The target is a bacterial thioesterase.

Target sequence: MSSPQLPLASGLEATFEKVVPFEWTIAHYNPSLPAILSTPSMIAMMEIAAARAVECALPEGMMTLGTRIEIDHLKSCPQGSTVTAWARLDKIDGRFLYFEVEARHGNVVLGRGRVGRAIVDTKRFIKASGA

Starting minibinder sequence: MKYRVEYFSTRFVDEDGEPWVNFEATAYDPNGNQLLAYAPGVIKAEEEAAARAEFERKVESLR

Modelled complex:
Amino acid sequence: MSSPQLPLASGLEATFEKVVPFEWTIAHYNPSLPAILSTPSMIAMMEIAAARAVECALPEGMMTLGTRIEIDHLKSCPQGSTVTAWARLDKIDGRFLYFEVEARHGNVVLGRGRVGRAIVDTKRFIKASGA
Amino acid sequence: MKYRVEYFSTRFVDEDGEPWVNFEATAYDPNGNQLLAYAPGVIKAEEEAAARAEFERKVESLR
Repeated sequence: MSSPQLPLASGLEATFEKVVPFEWTIAHYNPSLPAILSTPSMIAMMEIAAARAVECALPEGMMTLGTRIEIDHLKSCPQGSTVTAWARLDKIDGRFLYFEVEARHGNVVLGRGRVGRAIVDTKRFIKASGA
Repeated sequence: MKYRVEYFSTRFVDEDGEPWVNFEATAYDPNGNQLLAYAPGVIKAEEEAAARAEFERKVESLR
């Protein structure tokens, strides 16, 4: 039996795996640089994994938005590398969620650290942001 | 034509200690257009490899 609605609890985790496209390399911003995975793109993968880890456990009408990023970018990899970002929910403090995150290419850790995200009401946020 | 694929796996353990995964995979063409989406929903963790293989076979059939 499927369980599409989960309780929001520490230990929820997700992975997001993607082959690094040119647009996610530093060469996209500056053609004189090598085509290697940029720090912002590695972090984006981690944020995507974190958001997905809790998506099915959020109250109806809620989403998460990033609030804090504490990441070490340890190594990079070229365009065409398969990168897996992993996130696990470690702490819940009201509407604030804190995740451990890591990105890997094979057995090589590319980066690791923590991200924070906040649960927000989707309709209320869109209205307040002027969208 | 070289397709790009993205995989998402959300993992949890139920009350009885059984591991589950919510598996999703999507294929895109080189221009970023979505060609194929595969989301069998929440499945047993041991079935993830077979689900991934089935998706990869579907992607191969696009060639």

All structures and outcomes described here are computed, and none has been confirmed by experiment.

## Variant 1: S9L

Ser9, in the binder's first strand, forms a backbone hydrogen bond with target Thr15. With S9L in place, the binder is predicted to underperform the starting design, which remains the baseline. The variant has no reliably modelled binding position. Leucine could make the same backbone bond, so its bulkier side chain may be the difficulty.

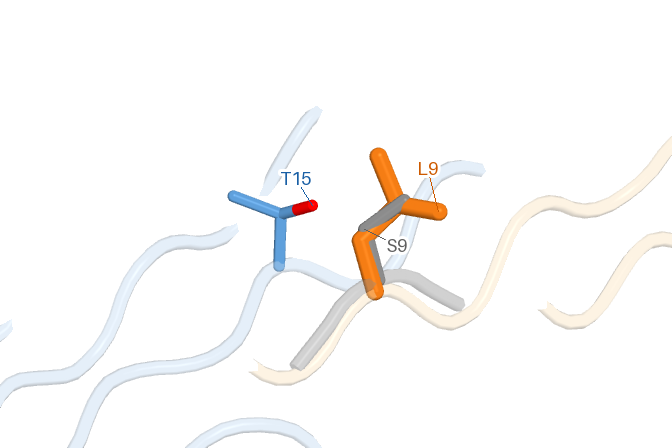
S9L beside target Thr15, with the old side chain in gray, the new one in orange and the target in blue. Only one of the repeated predictions is pictured each time, with dashes for its possible hydrogen bonds; the description keeps to bonds found in a majority of the models.

## Variant 2: T10N, R11E, E24W

Binder Thr10 packs on target Ala53. Binder Arg11 pairs its backbone with target Glu13, packs against it and hydrogen-bonds to target Thr15, while binder Glu24 forms a salt bridge with target Arg52. The predicted outcome of T10N, R11E and E24W is a less stable complex. Its arrangement is uncertain. Placing an acid near Glu13 and removing the partner of Arg52 could both be costly, but the effects cannot be separated.

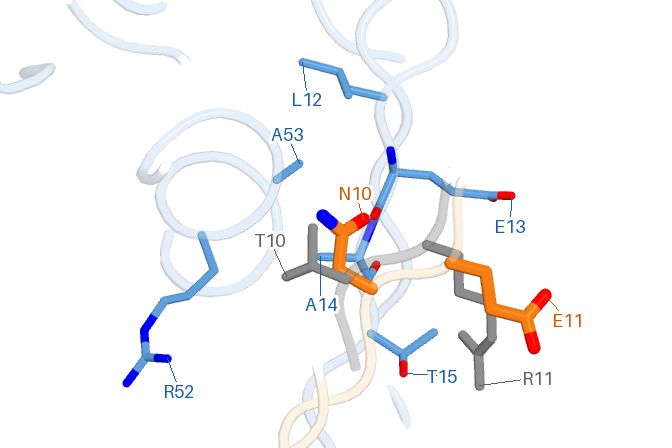
R11E and T10N, overlaid on the baseline's pose, with target Glu13, Thr15, Arg52 and Ala53.

## Variant 3: S9Y

S9Y places an aromatic ring on the binder residue whose backbone bonds to target Thr15. Set against the baseline, this variant is predicted to fall short. No convincing complex emerges. As with leucine, a larger side chain may interfere with the pairing of the strands.

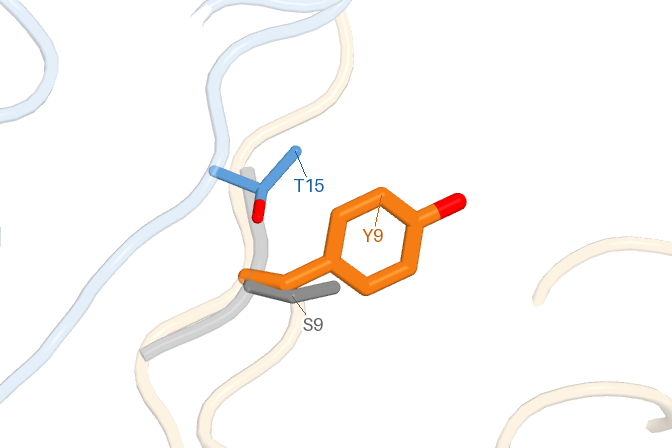
S9Y beside target Thr15.

## Variant 4: E6L, F8L, T10Y

Binder Glu6 packs on target Phe16 and Lys18 and forms a salt bridge with the lysine. Binder Phe8 lies against target Phe16, Ile48 and Arg52, and binder Thr10 against target Ala53. The E6L, F8L and T10Y substitutions reduce predicted affinity. The binder cannot be placed with confidence. Charge loss, a missing ring or crowding near Ala53 could each contribute.

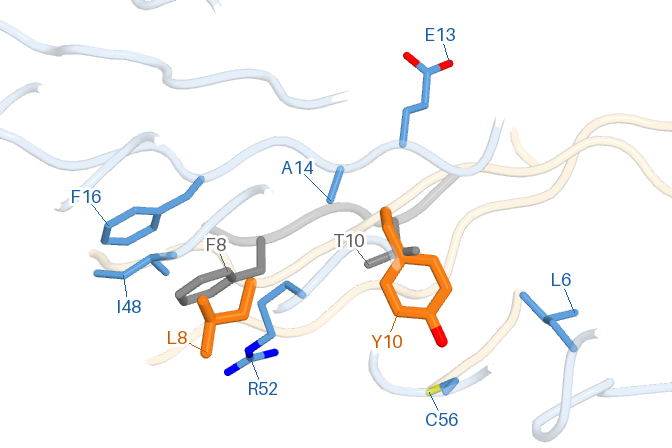
T10Y and F8L, overlaid on the baseline's pose, with target Leu6, Phe16, Ile48 and Arg52.

## Variant 5: R4E

Arg4, in a binder loop just before the first strand, only grazes target Pro21. Introduced into this binder, R4E is a predicted improvement for binding, and the variant becomes the baseline. The new Glu4 forms a salt bridge with target Lys18. The likely benefit is electrostatic, since a positive charge near that lysine gives way to a complementary one.

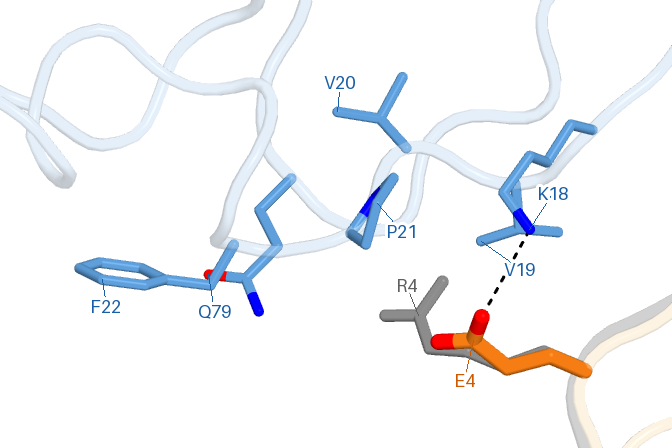
R4E with target Lys18, Val19 and Pro21.

## Variant 6: S9Q

S9Q gives binder Ser9, the backbone partner of target Thr15, a longer polar side chain. With it in place, the binder is predicted to underperform the baseline by a wide margin. Its position on the target is unresolved. Aliphatic, aromatic and polar replacements have now all fared worse, which points to size more than polarity, although no modelled contact confirms this.

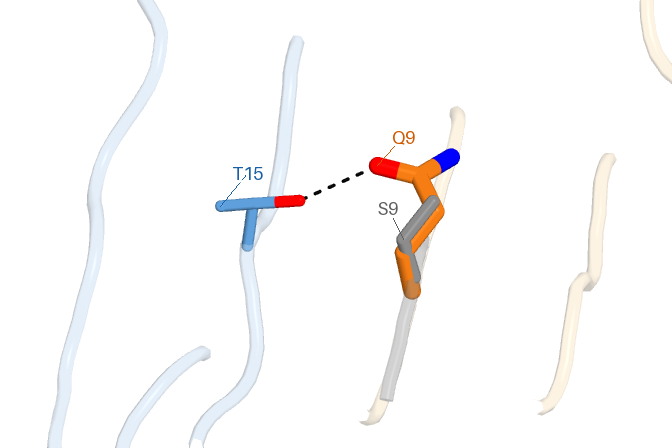
S9Q beside target Thr15.

## Variant 7: T10V, N22R, V42I

Binder Thr10 packs on target Ala53, binder Asn22 in the second strand hydrogen-bonds to target Ser3, and binder Val42 in the fourth strand rests on target Pro4. Together, T10V, N22R and V42I are predicted to stabilize the complex, and all three enter the baseline.

Val10 touches target Leu6 as well as Ala53. Arg22 packs on target Cys56, though it sits near the like charge of target Arg52. Ile42 packs on target Ser3 and Pro4, with a backbone hydrogen bond to Ser3. Binder Phe12 gains contact with target Pro4, Gln5 and Pro7, while binder Arg11 loses its packing on target Glu13. A closer hold on the target's N-terminal loop probably explains the gain, but this variant cannot apportion the credit.

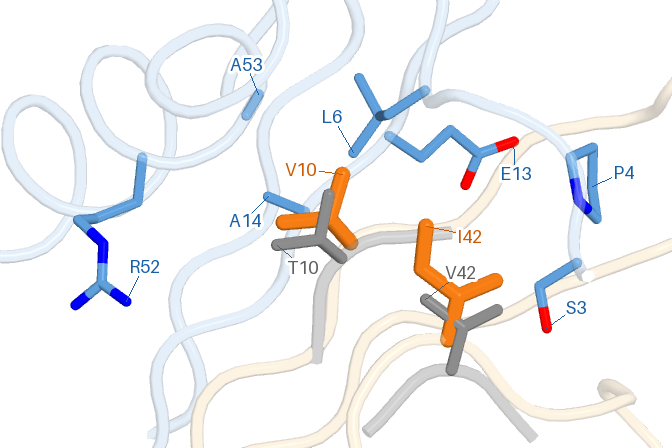
T10V and V42I with target Ser3, Pro4, Leu6 and Ala53.

## Variant 8: K2T, V5P, A27V, Q34E

Binder Lys2, Ala27 and Gln34 make no steady contact with the target, and binder Val5 only brushes target Glu17, Lys18 and Val19. Compared with the baseline, the variant carrying K2T, V5P, A27V and Q34E is predicted to bind better, and it becomes the new baseline. Pro5 skims target Glu17, the other new residues stay off the interface, and binder Glu4 now packs on target Val19. These contacts explain little. Proline may stiffen the approach to the first strand, but its effect is not isolated.

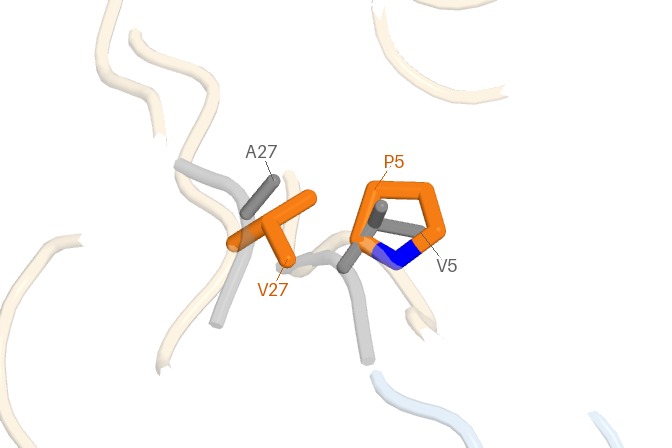
V5P and A27V, with no target residue close enough to be drawn.

## Variant 9: Y7R

Binder Tyr7 pairs its backbone with target Glu17 and packs against that residue. The Y7R substitution sharply reduces predicted affinity and is not kept. Arg7 retains both interactions and even adds a salt bridge with Glu17. Further along, however, binder Phe8 trades target Ala14 for Ile48, binder Val10 loses target Leu6, and binder Arg11 loses its hydrogen bond to target Thr15. The tyrosine ring may help seat the whole strand in a way that an added charge pair cannot replace.

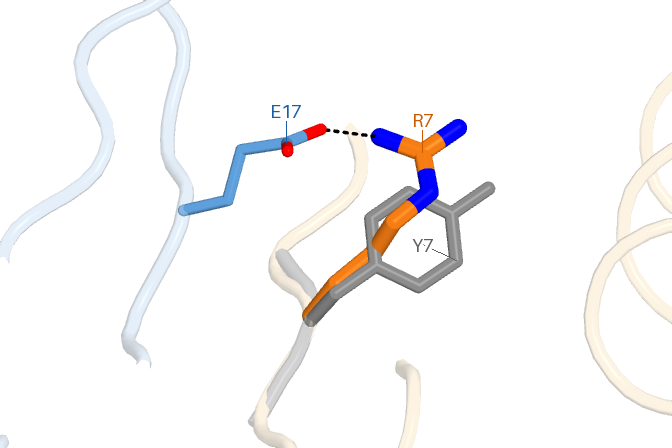
Y7R beside target Glu17.

## Variant 10: F8E

Binder Phe8 now packs on target Ala14, Phe16 and Arg52. Introduced here, F8E is a major predicted setback for binding. Glu8 still touches Phe16 and forms a salt bridge with Arg52, but no longer reaches Ala14. Binder Val10 shifts toward target Ala14 and Arg52, and binder Val10, Phe12 and Arg22 lose contacts with the target's N-terminal loop. The salt bridge probably cannot repay the cost of replacing a ring with a charge on this largely nonpolar patch.

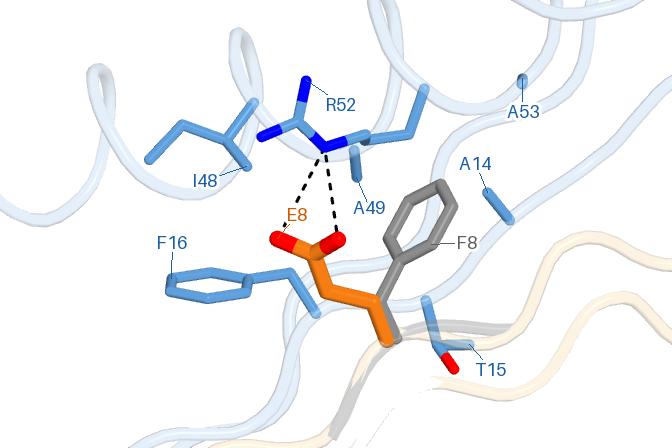
F8E with target Ala14, Phe16 and Arg52.

## Variant 11: V10T

Binder Val10 packs on target Leu6 and Ala53, and V10T restores the starting residue. With V10T in place, the binder is predicted to fall far below the baseline. Thr10 keeps Ala53 but loses Leu6, and neighboring binder residues lose contacts with target Ala14, Thr15 and Pro7. Threonine and valine are nearly the same shape, differing by a hydroxyl in place of a methyl, so this site appears to need a nonpolar surface. The reversal also supports a role for valine in the gain of variant 7.

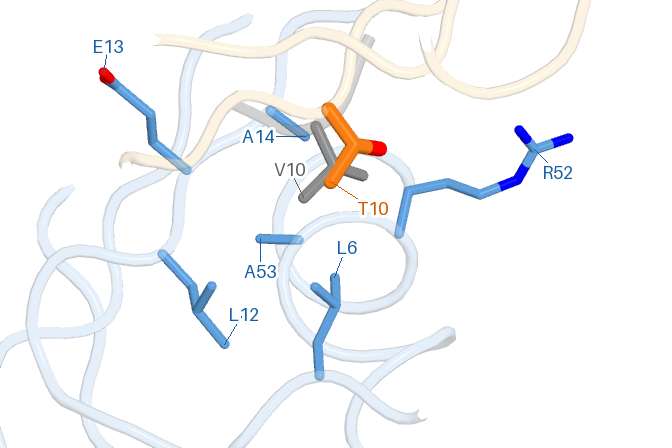
V10T with target Leu6, Ala14 and Ala53.

## Variant 12: F8L, S9T, I42M

Binder Phe8 covers target Ala14, Phe16 and Arg52, binder Ser9 pairs with target Thr15, and binder Ile42 holds target Ser3 and Pro4. The predicted outcome of F8L, S9T and I42M is a destabilized complex. Thr9 preserves the backbone bond, but Leu8 misses Ala14, and Met42 keeps its packing without the hydrogen bond to Ser3. Binder Val10 again slips off target Leu6. These conservative changes seem to loosen the fit, though none can be blamed alone.

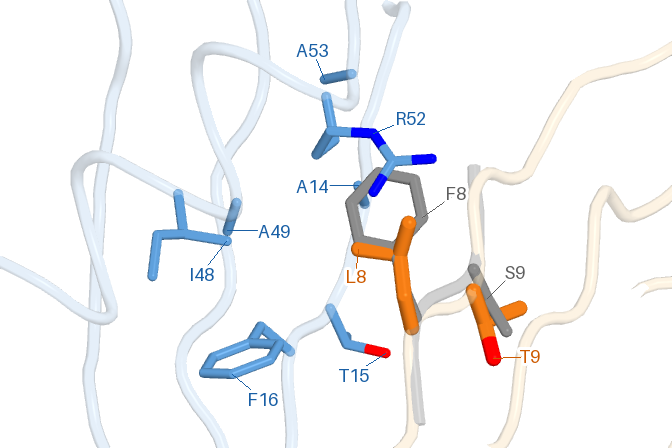
F8L and S9T with target Ala14, Thr15, Phe16 and Arg52.

## Variant 13: Y7F, F8Y, E24P, R52H

Binder Tyr7 and Phe8 lie along the target strand at Glu17 and Phe16. Binder Glu24 forms a salt bridge with target Arg52, and the binder's own Arg52, in its helix, forms one with target Glu17. Against the baseline, the combination of Y7F, F8Y, E24P and R52H is predicted to perform much worse. No dependable binding arrangement is found. Both charge pairs are compromised and proline may disrupt the second strand, so the aromatic exchanges cannot be judged separately.

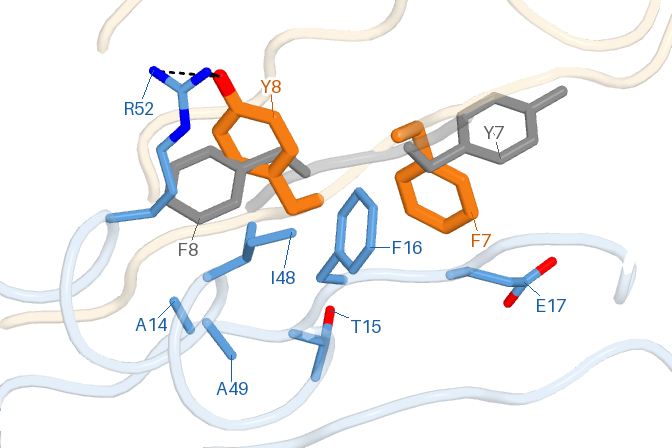
F8Y and Y7F with target Phe16, Glu17 and Arg52.

## Variant 14: F8E, F12A, E24K, R52E

Binder Phe8 packs around target Phe16, and binder Phe12 against target Pro4, Leu6, Pro7 and Leu12. Binder Glu24 and Arg52 pair with target Arg52 and Glu17, respectively. The F8E, F12A, E24K and R52E substitutions greatly reduce predicted affinity. The complex is too uncertain to assign contacts. F8E is already costly alone, and the other changes remove another ring and would turn attractive charge pairs into repulsive ones.

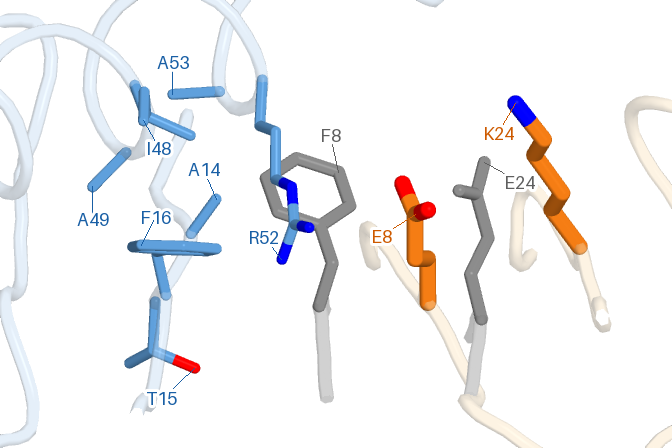
F8E and E24K with target Ala14, Phe16 and Arg52.

## Variant 15: Y7L, S9T, V10A, R52Q

Binder Tyr7 and Arg52 both engage target Glu17, binder Ser9 bonds to target Thr15, and binder Val10 spans target Leu6 and Ala53. Introduced together, Y7L, S9T, V10A and R52Q are a large predicted setback for binding. The binder has no well-defined placement. Smaller side chains at positions 7 and 10 and a lost salt bridge may jointly leave the strand poorly supported.

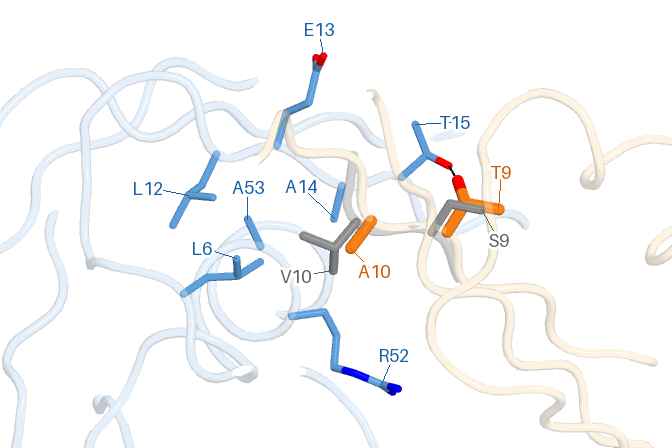
V10A and S9T with target Leu6, Thr15 and Ala53.

## Variant 16: F8I, R11M, D14P, E24D

Binder Phe8 contacts target Ala14, Phe16 and Arg52, and binder Arg11 bonds to target Glu13 and Thr15. Binder Asp14 packs on target Pro4, and binder Glu24 pairs with target Arg52. With F8I, R11M, D14P and E24D in place, the binder is predicted to be far weaker than the baseline.

Asp24 keeps the salt bridge and Met11 the backbone bond to Glu13. However, Met11 loses the bond to Thr15, Ile8 misses Ala14, and Pro14 makes no steady contact. Binder Val10 and Arg22 both leave target Leu6. Backbone pairing and a salt bridge appear insufficient once the surrounding packing erodes.

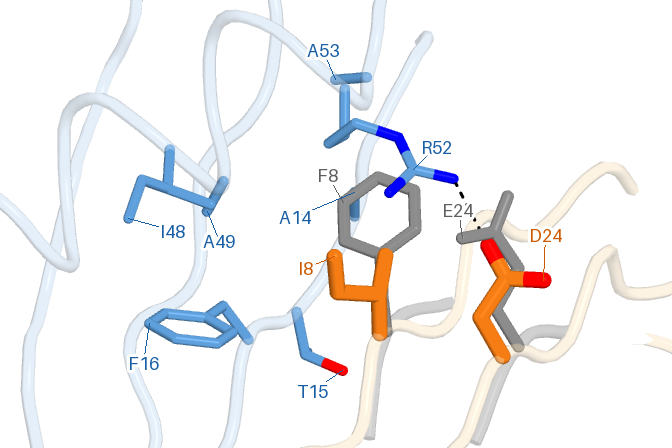
F8I and E24D with target Ala14, Phe16 and Arg52.

## Variant 17: E6Y, Y7I, F8T, E24D

Binder Glu6, Tyr7 and Phe8 run alongside target Lys18, Glu17 and Phe16, while binder Glu24 pairs with target Arg52. E6Y, Y7I, F8T and E24D are predicted to destabilize the complex severely. No trustworthy pose results. Aspartate maintained the salt bridge in variant 16, so suspicion falls more on the rewritten first strand, which loses an acid and its original rings.

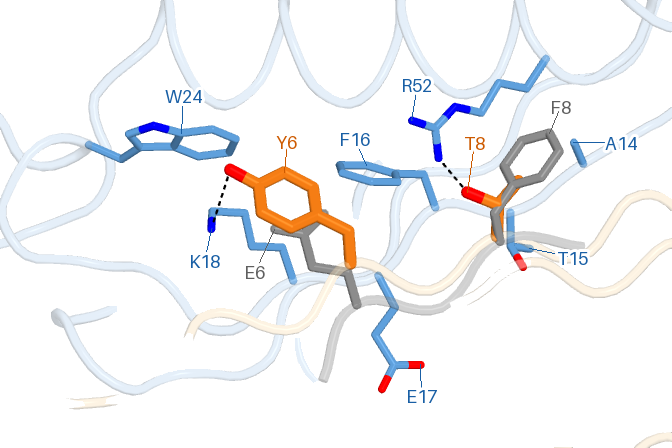
F8T and E6Y with target Phe16, Lys18 and Arg52.

## Variant 18: Y7D

Y7D puts a short acid in place of the binder tyrosine that pairs with and packs on target Glu17. Its predicted standing is far below the baseline. The binding position becomes uncertain. Repulsion from Glu17 is plausible, but positively charged arginine also fared badly here, so loss of the ring is the explanation that fits both.

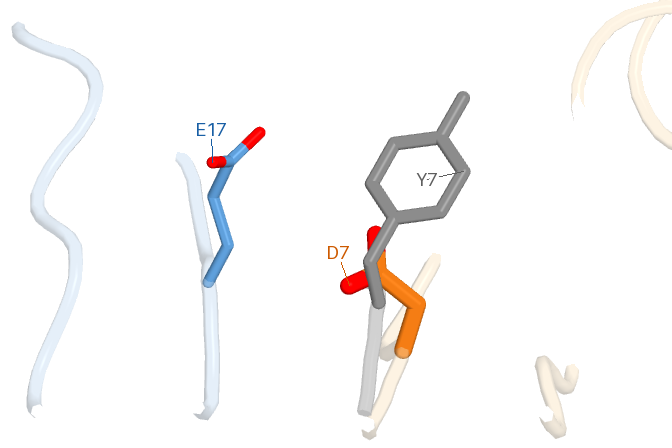
Y7D beside target Glu17.

## Variant 19: R22I

In the baseline, binder Arg22 packs on target Leu6 and Cys56. The R22I substitution reduces predicted affinity and is not kept. Ile22 touches Cys56 but not Leu6, and binder Val10, Phe12 and Asp14 lose target Leu6, Pro7 and Pro4, respectively. Arginine's long side chain probably helps hold this loop in a way that the shorter, branched isoleucine cannot.

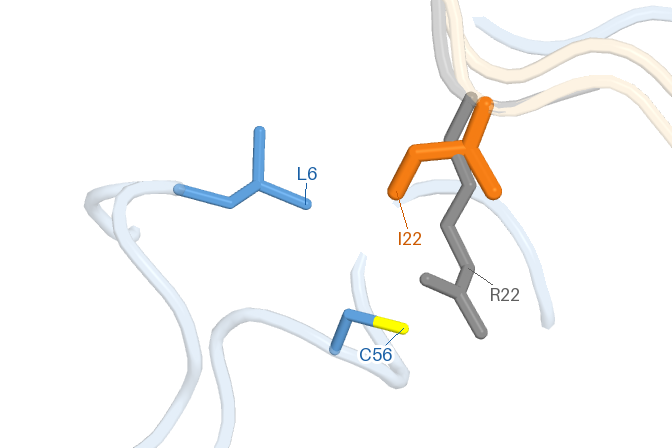
R22I with target Leu6 and Cys56.

## What the predictions favor

The best design is variant 8, which carries K2T, R4E, V5P, T10V, N22R, A27V, Q34E and V42I. Its interface is modelled with confidence, and it is predicted to bind far better than the starting design.

Final sequence: MTYEPEYFSVRFVDEDGEPWVRFEATVYDPNGNELLAYAPGIIKAEEEAAARAEFERKVESLR

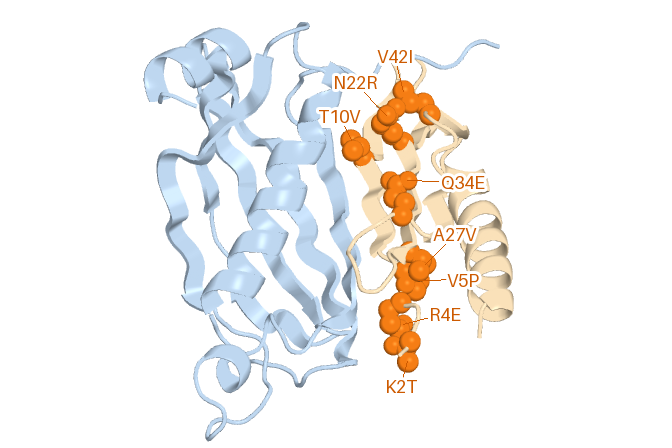
The final complex, with the target in pale blue, the binder in pale orange and side chains that differ from the start as orange spheres.

The predictions favor a binder strand whose positions 7, 9 and 11 pair through the backbone with target Glu17, Thr15 and Glu13. On that strand, they favor tyrosine at 7, phenylalanine at 8 against target Ala14 and Phe16, small serine at 9, and nonpolar valine at 10 between target Leu6 and Ala53.

The target's N-terminal loop offers further grip, provided by binder Phe12, Asp14, Trp20, Arg22 and Ile42. Of these, only Arg22 is tested alone, and its length appears useful.

Complementary charges surround this packing. Binder Glu6 pairs with target Lys18, binder Glu24 with target Arg52, and binder Arg52 with target Glu17, although these are altered only in combinations. Glutamate is also preferred to arginine at binder position 4, even though it ends up packing on target Val19 without its earlier salt bridge.

The changes to avoid are bulk at binder position 9, a polar side chain at 10, and charge at 7 or 8. In these predictions, a new salt bridge does not make up for the loss of either aromatic ring.